# Designing a nanobody against a Bradyrhizobium IclR helix-turn-helix protein

The target is an IclR helix-turn-helix domain-containing protein from Bradyrhizobium.

Target sequence: MPQQPPKLYYIARLWIELSQQLERTMIPSTRARPSARSGLVQVGTAVFIGTVEDRPMTATNVADYIGIPRSTVIRHLRTLRRDGRVQEIGGALYRTSSRQLERMLRQDHRTAVKLVRSTSERLSRS

Starting nanobody, numbered sequentially along the chain: QVQLQESGGGLVQAGGSLRLSCAASGRTFMINKMAWFRQTPGKEREFVAAINLFIGTTLYADSVKGRLTISRGNAKNTVSLQMNVLKPDDTAVYYCAARLLGDDSKYDYWGQGTQVTVSS

Co-folded model of the target and the binder:
């Protein structure tokens, strides 16, 4: 009898496809090498979360949150700052820039929302 | 490009209750915080309460904890301030304020204010 895909299969697909949507959102038009893009998205996303929560993060806070070395976070923050995605505020804290926030929040993120909803439906049937 | 309109002020006896409301209109998608301030003549505006509209966390001045409650209103981009067990010291003009996400300024937008008068 054919075996149904395990729940982990649907979760893994969501992670890959959602990560691609987050890349378009967090680092549009990046020139970074493909090998660096995952780290840039992780750092950009962590900074965005802190910004929304009114808890801006240091490089150390980001490193602890996402589990990558602080030196790698600092390199990614430099790239994101140069590209206008984040800004440094007093005390070595980082926020998502106002221009980036406006661009991101004007979008309805339809593709990403559909990915999450369809995955939820598949998990309910499996 | 955001306009704020307060409502619900008036005269009430000590121990009574009032509910203030503030509605935001215009370019509201960037508003991450709304707050209430109050001012008596001859004094600076005093913070009362704030709510993060995205995640719902609240903050209160010590002088009003347990008596005043800020919450999201029923309409989008609306907040309410439920005021219970009012004291004459709560007499003030109450202002609604809004802050945009990512702004380093405190509050960018202010309403005209609504008078609350608490008689003994």
């Amino acid at each position: 009898m054919p075996q149904q895909p395990p729940k982990l299969y649907y979760i893994a697909r969501l992670w890959i496809e959602l990560s691609q949507q987050l890349e378009r959102t967090m680092i549009p038009s990046t020139r970074a090498r493909p090998s660096a893009r995952s780290g840039l998205v992780q750092v950009g996303t962590a900074v965005f979360i802190g910004t929304v929560e009114d808890r801006p993060m240091t490089a150390t806070n980001v490193a602890d949150y996402i589990g990558i070395p602080r030196s790698t976070v600092i390199r990614h923050l430099r790239t994101l700052r140069r590209d206008g995605r984040v800004q440094e505020i007093g005390g070595a804290l980082y926020r998502t820039s106002s221009r980036q926030l406006e661009r991101m929040l004007r979008q309805d993120h339809r593709t990403a929302v559909k990915l999450v909803r369809s995955t939820s439906e598949r998990l309910s049937r499996s | 490009q955001v306009q704020l309109q307060e409502s619900g002020g008036g005269l009430v006896q000590a121990g009574g209750s009032l509910r203030l409301s503030c509605a935001a209109s215009g370019r509201t998608f960037m508003i991450n915080k709304m707050a209430w301030f109050r001012q008596t003549p001859g004094k600076e505006r005093e913070f009362v309460a704030a709510i993060n509209l995205f995640i719902g966390t609240t903050l209160y001045a010590d002088s009003v904890k347990g008596r005043l409650t800020i919450s999201r209103g029923n309409a989008k981009n609306t907040v309410s301030l439920q005021m219970n067990v009012l004291k004459p010291d709560d007499t003030a003009v109450y202002y609604c304020a809004a802050r945009l996400l990512g702004d380093d300024s405190k509050y960018d937008y202010w309403g005209q204010g609504t008078q609350v008068t608490v008689s003994s």

All structures and effects here are computed rather than measured, and come from comparing predicted interfaces.

## CDR1 and CDR2 against the target's helices

The first step is M30→F in the nanobody's CDR1, and the modelled interface deteriorates. Methionine lies against L101 and E102 on one of the target's helices. With phenylalanine there is no reliable placement of the binder, so we cannot say which contacts suffer. A flexible chain may simply follow this surface better than a rigid ring. The starting design remains the template, the best design so far and the one that receives the next change.

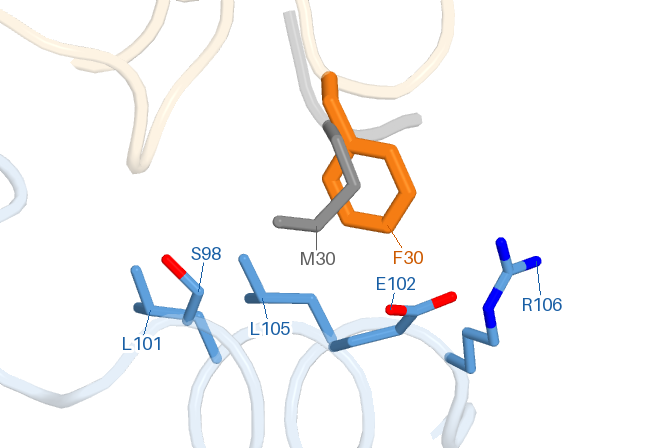
M30→F near target S98, L101, E102, L105 and R106, with the old side chain in gray, the new one in orange and the target's residues in blue. The close-ups each come from a single predicted structure, whose polar contacts are dashed; some don't hold up in repeat predictions, and the text doesn't count them.

In CDR2, I55→Y is predicted to be severely damaging. The isoleucine rests against target E53, at the end of another helix, and the tyrosine variant has no convincing docked arrangement. The much longer side chain may be hard to accommodate here, though that is only an inference. The template keeps I55.

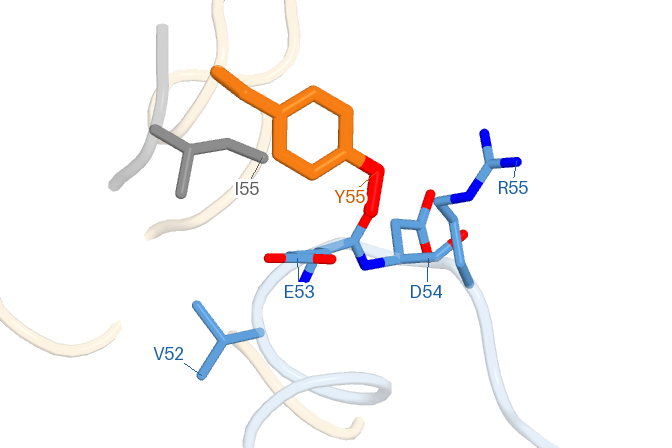
I55→Y with target V52, E53, D54 and R55.

## CDR3 and the hydrophobic patch

Changing the binder's L101→F leaves the ranking essentially where it was. This CDR3 leucine sits on a largely hydrophobic patch formed by T51, V52 and the target's own L101. Phenylalanine keeps those partners and reaches target L105 as well, while binder K33 comes to lie against target D54. There is evidently room for a ring in the model, but the extra contact brings no clear benefit, and the leucine stays.

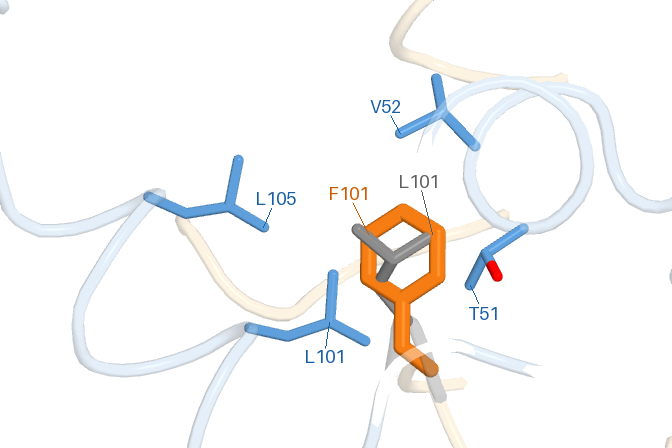
Binder L101→F with target T51, V52, L101 and L105.

Next door, G102→D is predicted to be tolerated, with no real gain. Glycine hydrogen-bonds to target S98 through its backbone, whereas aspartate both hydrogen-bonds to that serine and packs against it. Meanwhile binder L101 gains a backbone hydrogen bond to target R95 and loses touch with V52. The gains and the loss may cancel, and the template is unchanged.

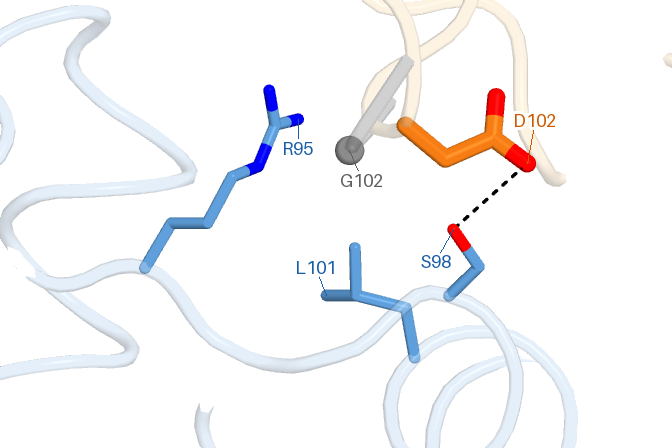
G102→D with target R95, S98 and L101.

## The polar contacts around target D54 and E102

With N52→I in CDR2, the design ranks about the same. The asparagine makes hydrogen bonds to the backbone of target V52 and to D54, in the loop just past the helix. Isoleucine gives up both and simply leans on D54, and binder F29 slips off target L105. Those hydrogen bonds therefore seem dispensable, at least when a side chain of similar size takes the space. The change is not kept.

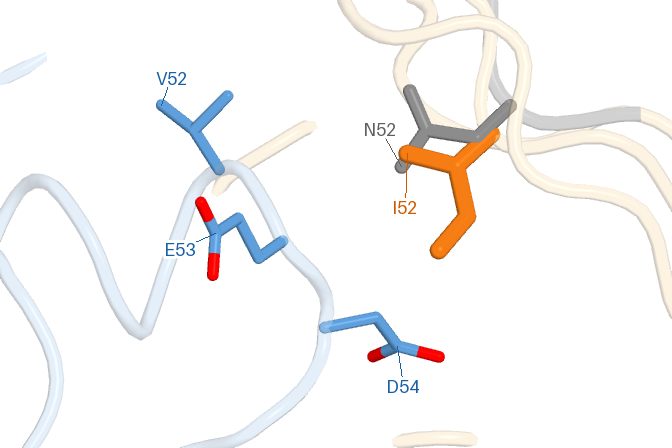
N52→I with target V52, E53 and D54.

At the same position, N52→G is predicted to bind more weakly. Glycine cannot make the asparagine's side-chain hydrogen bonds, and the complex can no longer be modelled with confidence. Since isoleucine also lacks those bonds, the likelier cause is lost bulk or a more flexible CDR2. N52 stays.

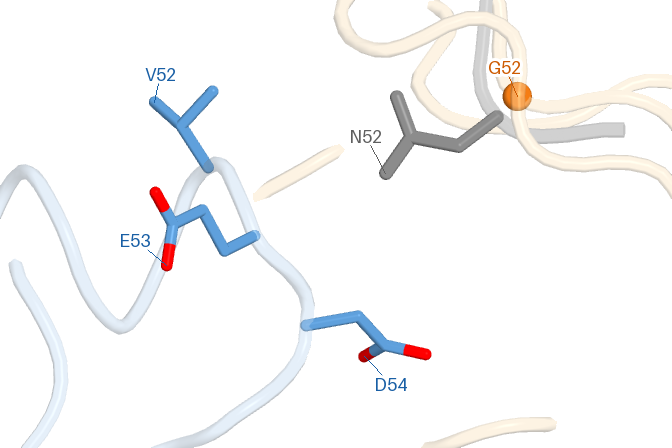
N52→G with target V52, E53 and D54.

Back in CDR1, R27→Y makes no appreciable difference to the modelled interface. Arginine forms a salt bridge with target E102 but also brings its positive charge close to target R106. Tyrosine removes the like-charge pairing and replaces the salt bridge with a hydrogen bond to E102. That looks like an even trade, and the template retains arginine.

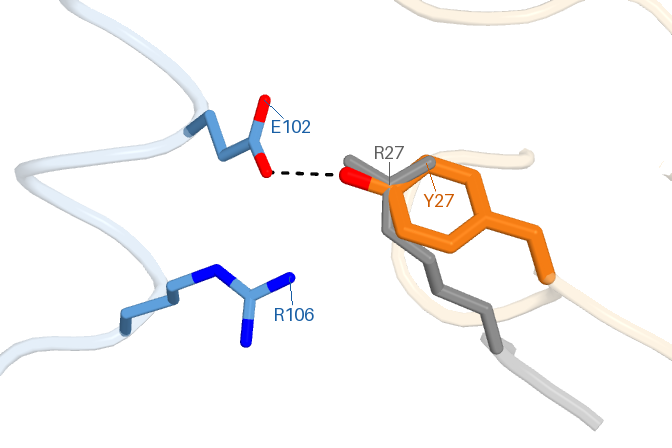
R27→Y with target E102 and R106.

## Around target T51 and V52

The binder's L101→G ranks far worse. It strips away the side chain that covers target T51, V52 and L101, and no trustworthy pose remains. Given that phenylalanine is tolerated, the position probably needs a substantial hydrophobic group, although glycine could also loosen CDR3. The change is discarded.

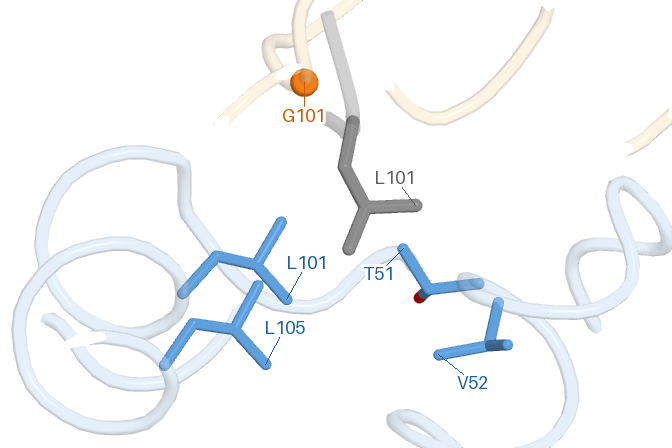
Binder L101→G, with the variant laid onto the earlier design's pose and target T51, V52, L101 and L105 drawn.

With N32→Q in CDR1, the modelled interface improves. Asparagine hydrogen-bonds to target D54, while glutamine, longer by one methylene, instead bonds to the backbone of T51 and V52. Backbone carbonyls near the end of a helix often lack partners within it, and an amide with enough reach suits them well. Little may be lost at D54, which already has salt bridges from binder K33 and R99 in the starting design. The Q32 variant becomes the template.

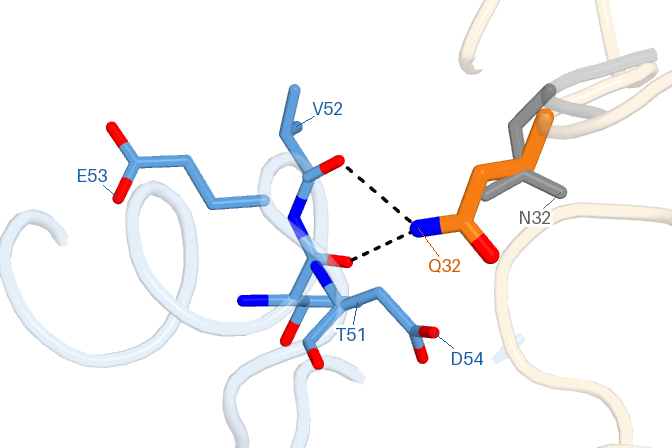
N32→Q with target T51, V52, E53 and D54.

On this template, the binder's L101→I is predicted to be advantageous. Isoleucine holds on to target T51, V52 and L101 and adds L105. Phenylalanine reaches the same residues without benefit, so touching L105 cannot be the whole explanation. The compact, β-branched shape may fit the patch more closely or steady the loop, though the comparison is imperfect because phenylalanine was tried without Q32. I101 is carried forward.

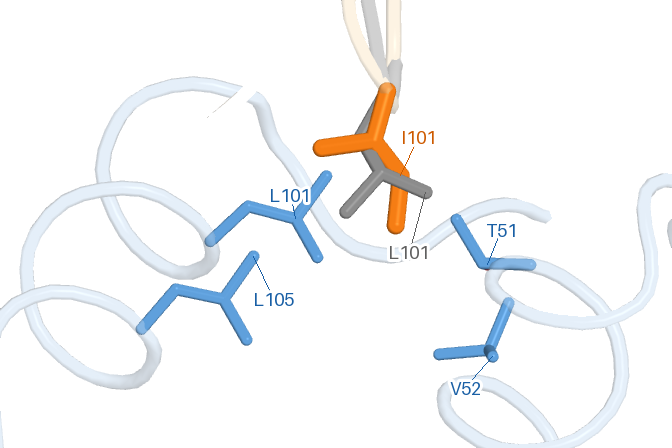
Binder L101→I with target T51, V52, L101 and L105.

In CDR2, F54→W makes the modelled interface deteriorate sharply. In the current template the phenylalanine lies on target V52, and tryptophan touches both V52 and L105. Elsewhere, however, binder K33 loses its packing against target D54, and binder I101 comes away from T51. The larger ring seems to win its own contact by displacing other parts of the binder. F54 is retained.

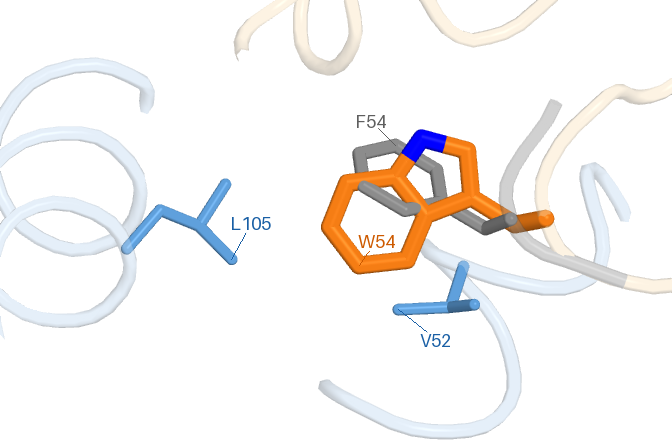
F54→W with target V52 and L105.

## The flanks at target R95, S98 and E53

The next step tries G102→D again, now alongside Q32 and I101, and the design is predicted to bind more tightly. In this template the glycine's backbone hydrogen-bonds to both R95 and S98 of the target. Aspartate preserves the backbone bond to R95, hydrogen-bonds to S98 and packs against it, and binder Q32 settles onto target D54.

This time the neighbor at binder position 101 keeps its hold on V52, which may be why the aspartate's contacts now pay off. We cannot tell whether Q32, I101 or the pair makes the difference, but a neutral change can clearly be worth revisiting once its surroundings have altered. D102 joins the template.

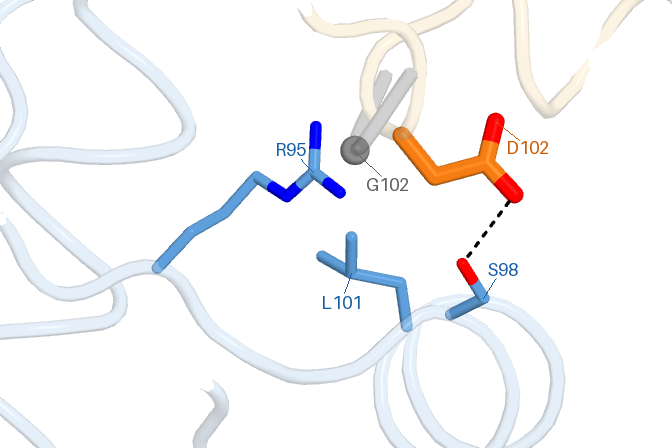
G102→D with target R95, S98 and L101.

In CDR2, I55→L ranks worse. Leucine sits against target E53 just as isoleucine does, so the contacts do not explain the drop. The two differ only in where the side chain branches, which hints that shape or backbone preference matters here. The template keeps isoleucine.

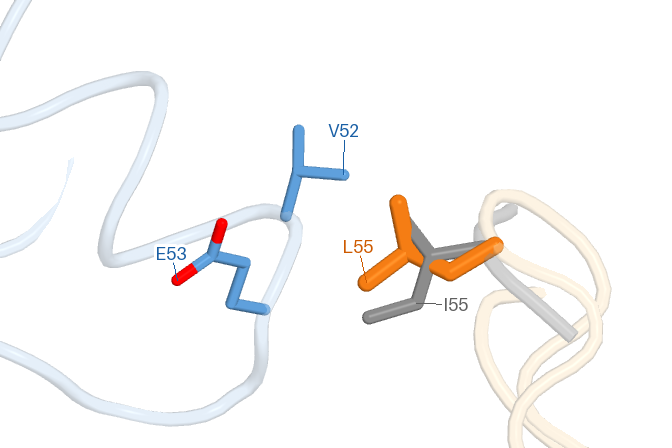
I55→L with target V52 and E53.

The smaller substitution I55→V is predicted to be tolerated. Valine only grazes target V52 and E53, yet giving up the isoleucine's packing on E53 costs nothing evident. Valine and isoleucine are both β-branched, whereas leucine and tyrosine are not, so a compact branched residue may matter more than the contact itself. With no gain, I55 stays.

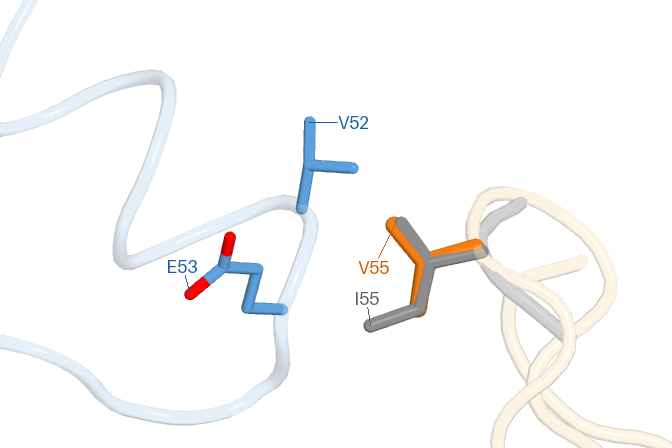
I55→V with target V52 and E53.

In CDR3, D103→K leaves the ranking about level. The aspartate hydrogen-bonds to target R95, on a strand, through its backbone, and lysine makes only a glancing contact with that arginine. Reversing a charge beside R95 might be expected to hurt, but the template's salt bridge to it comes from binder D104. Position 103 appears to contribute little through its side chain, and the change is not adopted.

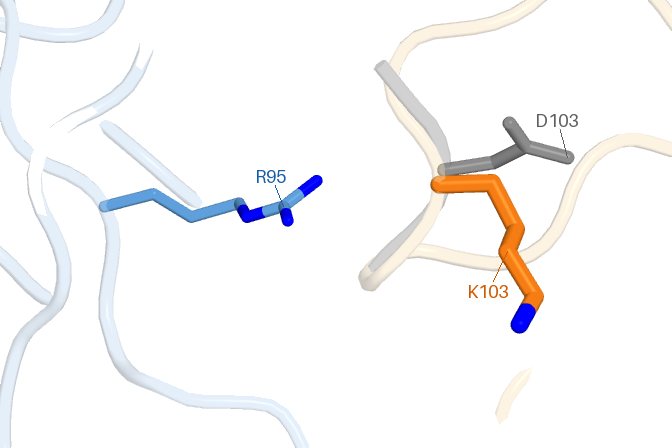
D103→K with target R95.

## What the target wants from a binder

The best design carries N32→Q, L101→I and G102→D. It ranks far better than the starting nanobody, and its interface is predicted with confidence.

Final sequence: QVQLQESGGGLVQAGGSLRLSCAASGRTFMIQKMAWFRQTPGKEREFVAAINLFIGTTLYADSVKGRLTISRGNAKNTVSLQMNVLKPDDTAVYYCAARLIDDDSKYDYWGQGTQVTVSS

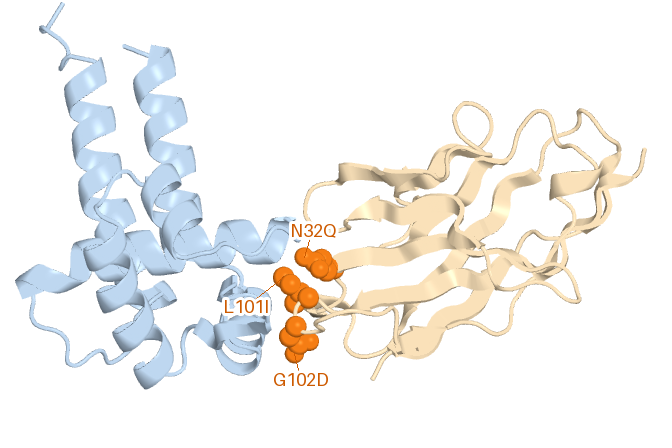
The whole final complex, with the target in pale blue, the binder in pale orange and the side chains that differ from the start as orange spheres.

The predictions favor a binder that covers the patch of target T51, V52, L101 and L105 with well-fitted hydrophobic side chains. Binder position 101 is central and does best with isoleucine. Around it, F54 lies on target V52 and L105, and M30 on target L101 and E102. F29, which was never varied, extends the cover along target E102, L105 and R106.

Beside this patch, the models favor glutamine at binder position 32 to reach the backbone of target T51 and V52. With Q32 and I101 in place, they favor aspartate at 102 to engage target S98. Salt bridges run from binder K33 and R99 to target D54 and from D104 to target R95, though none of these residues was tested. Binder position 52 accepts asparagine or isoleucine, 27 takes arginine or tyrosine opposite target E102, and 103 tolerates a charge reversal. Position 55 prefers isoleucine or valine.

The predictions argue against glycine at binder positions 52 and 101, and against phenylalanine at 30, tryptophan at 54, and tyrosine or leucine at 55. On this surface, a bigger side chain that touches more of the target is no guarantee of a better modelled interface, particularly if its neighbors lose contacts in return.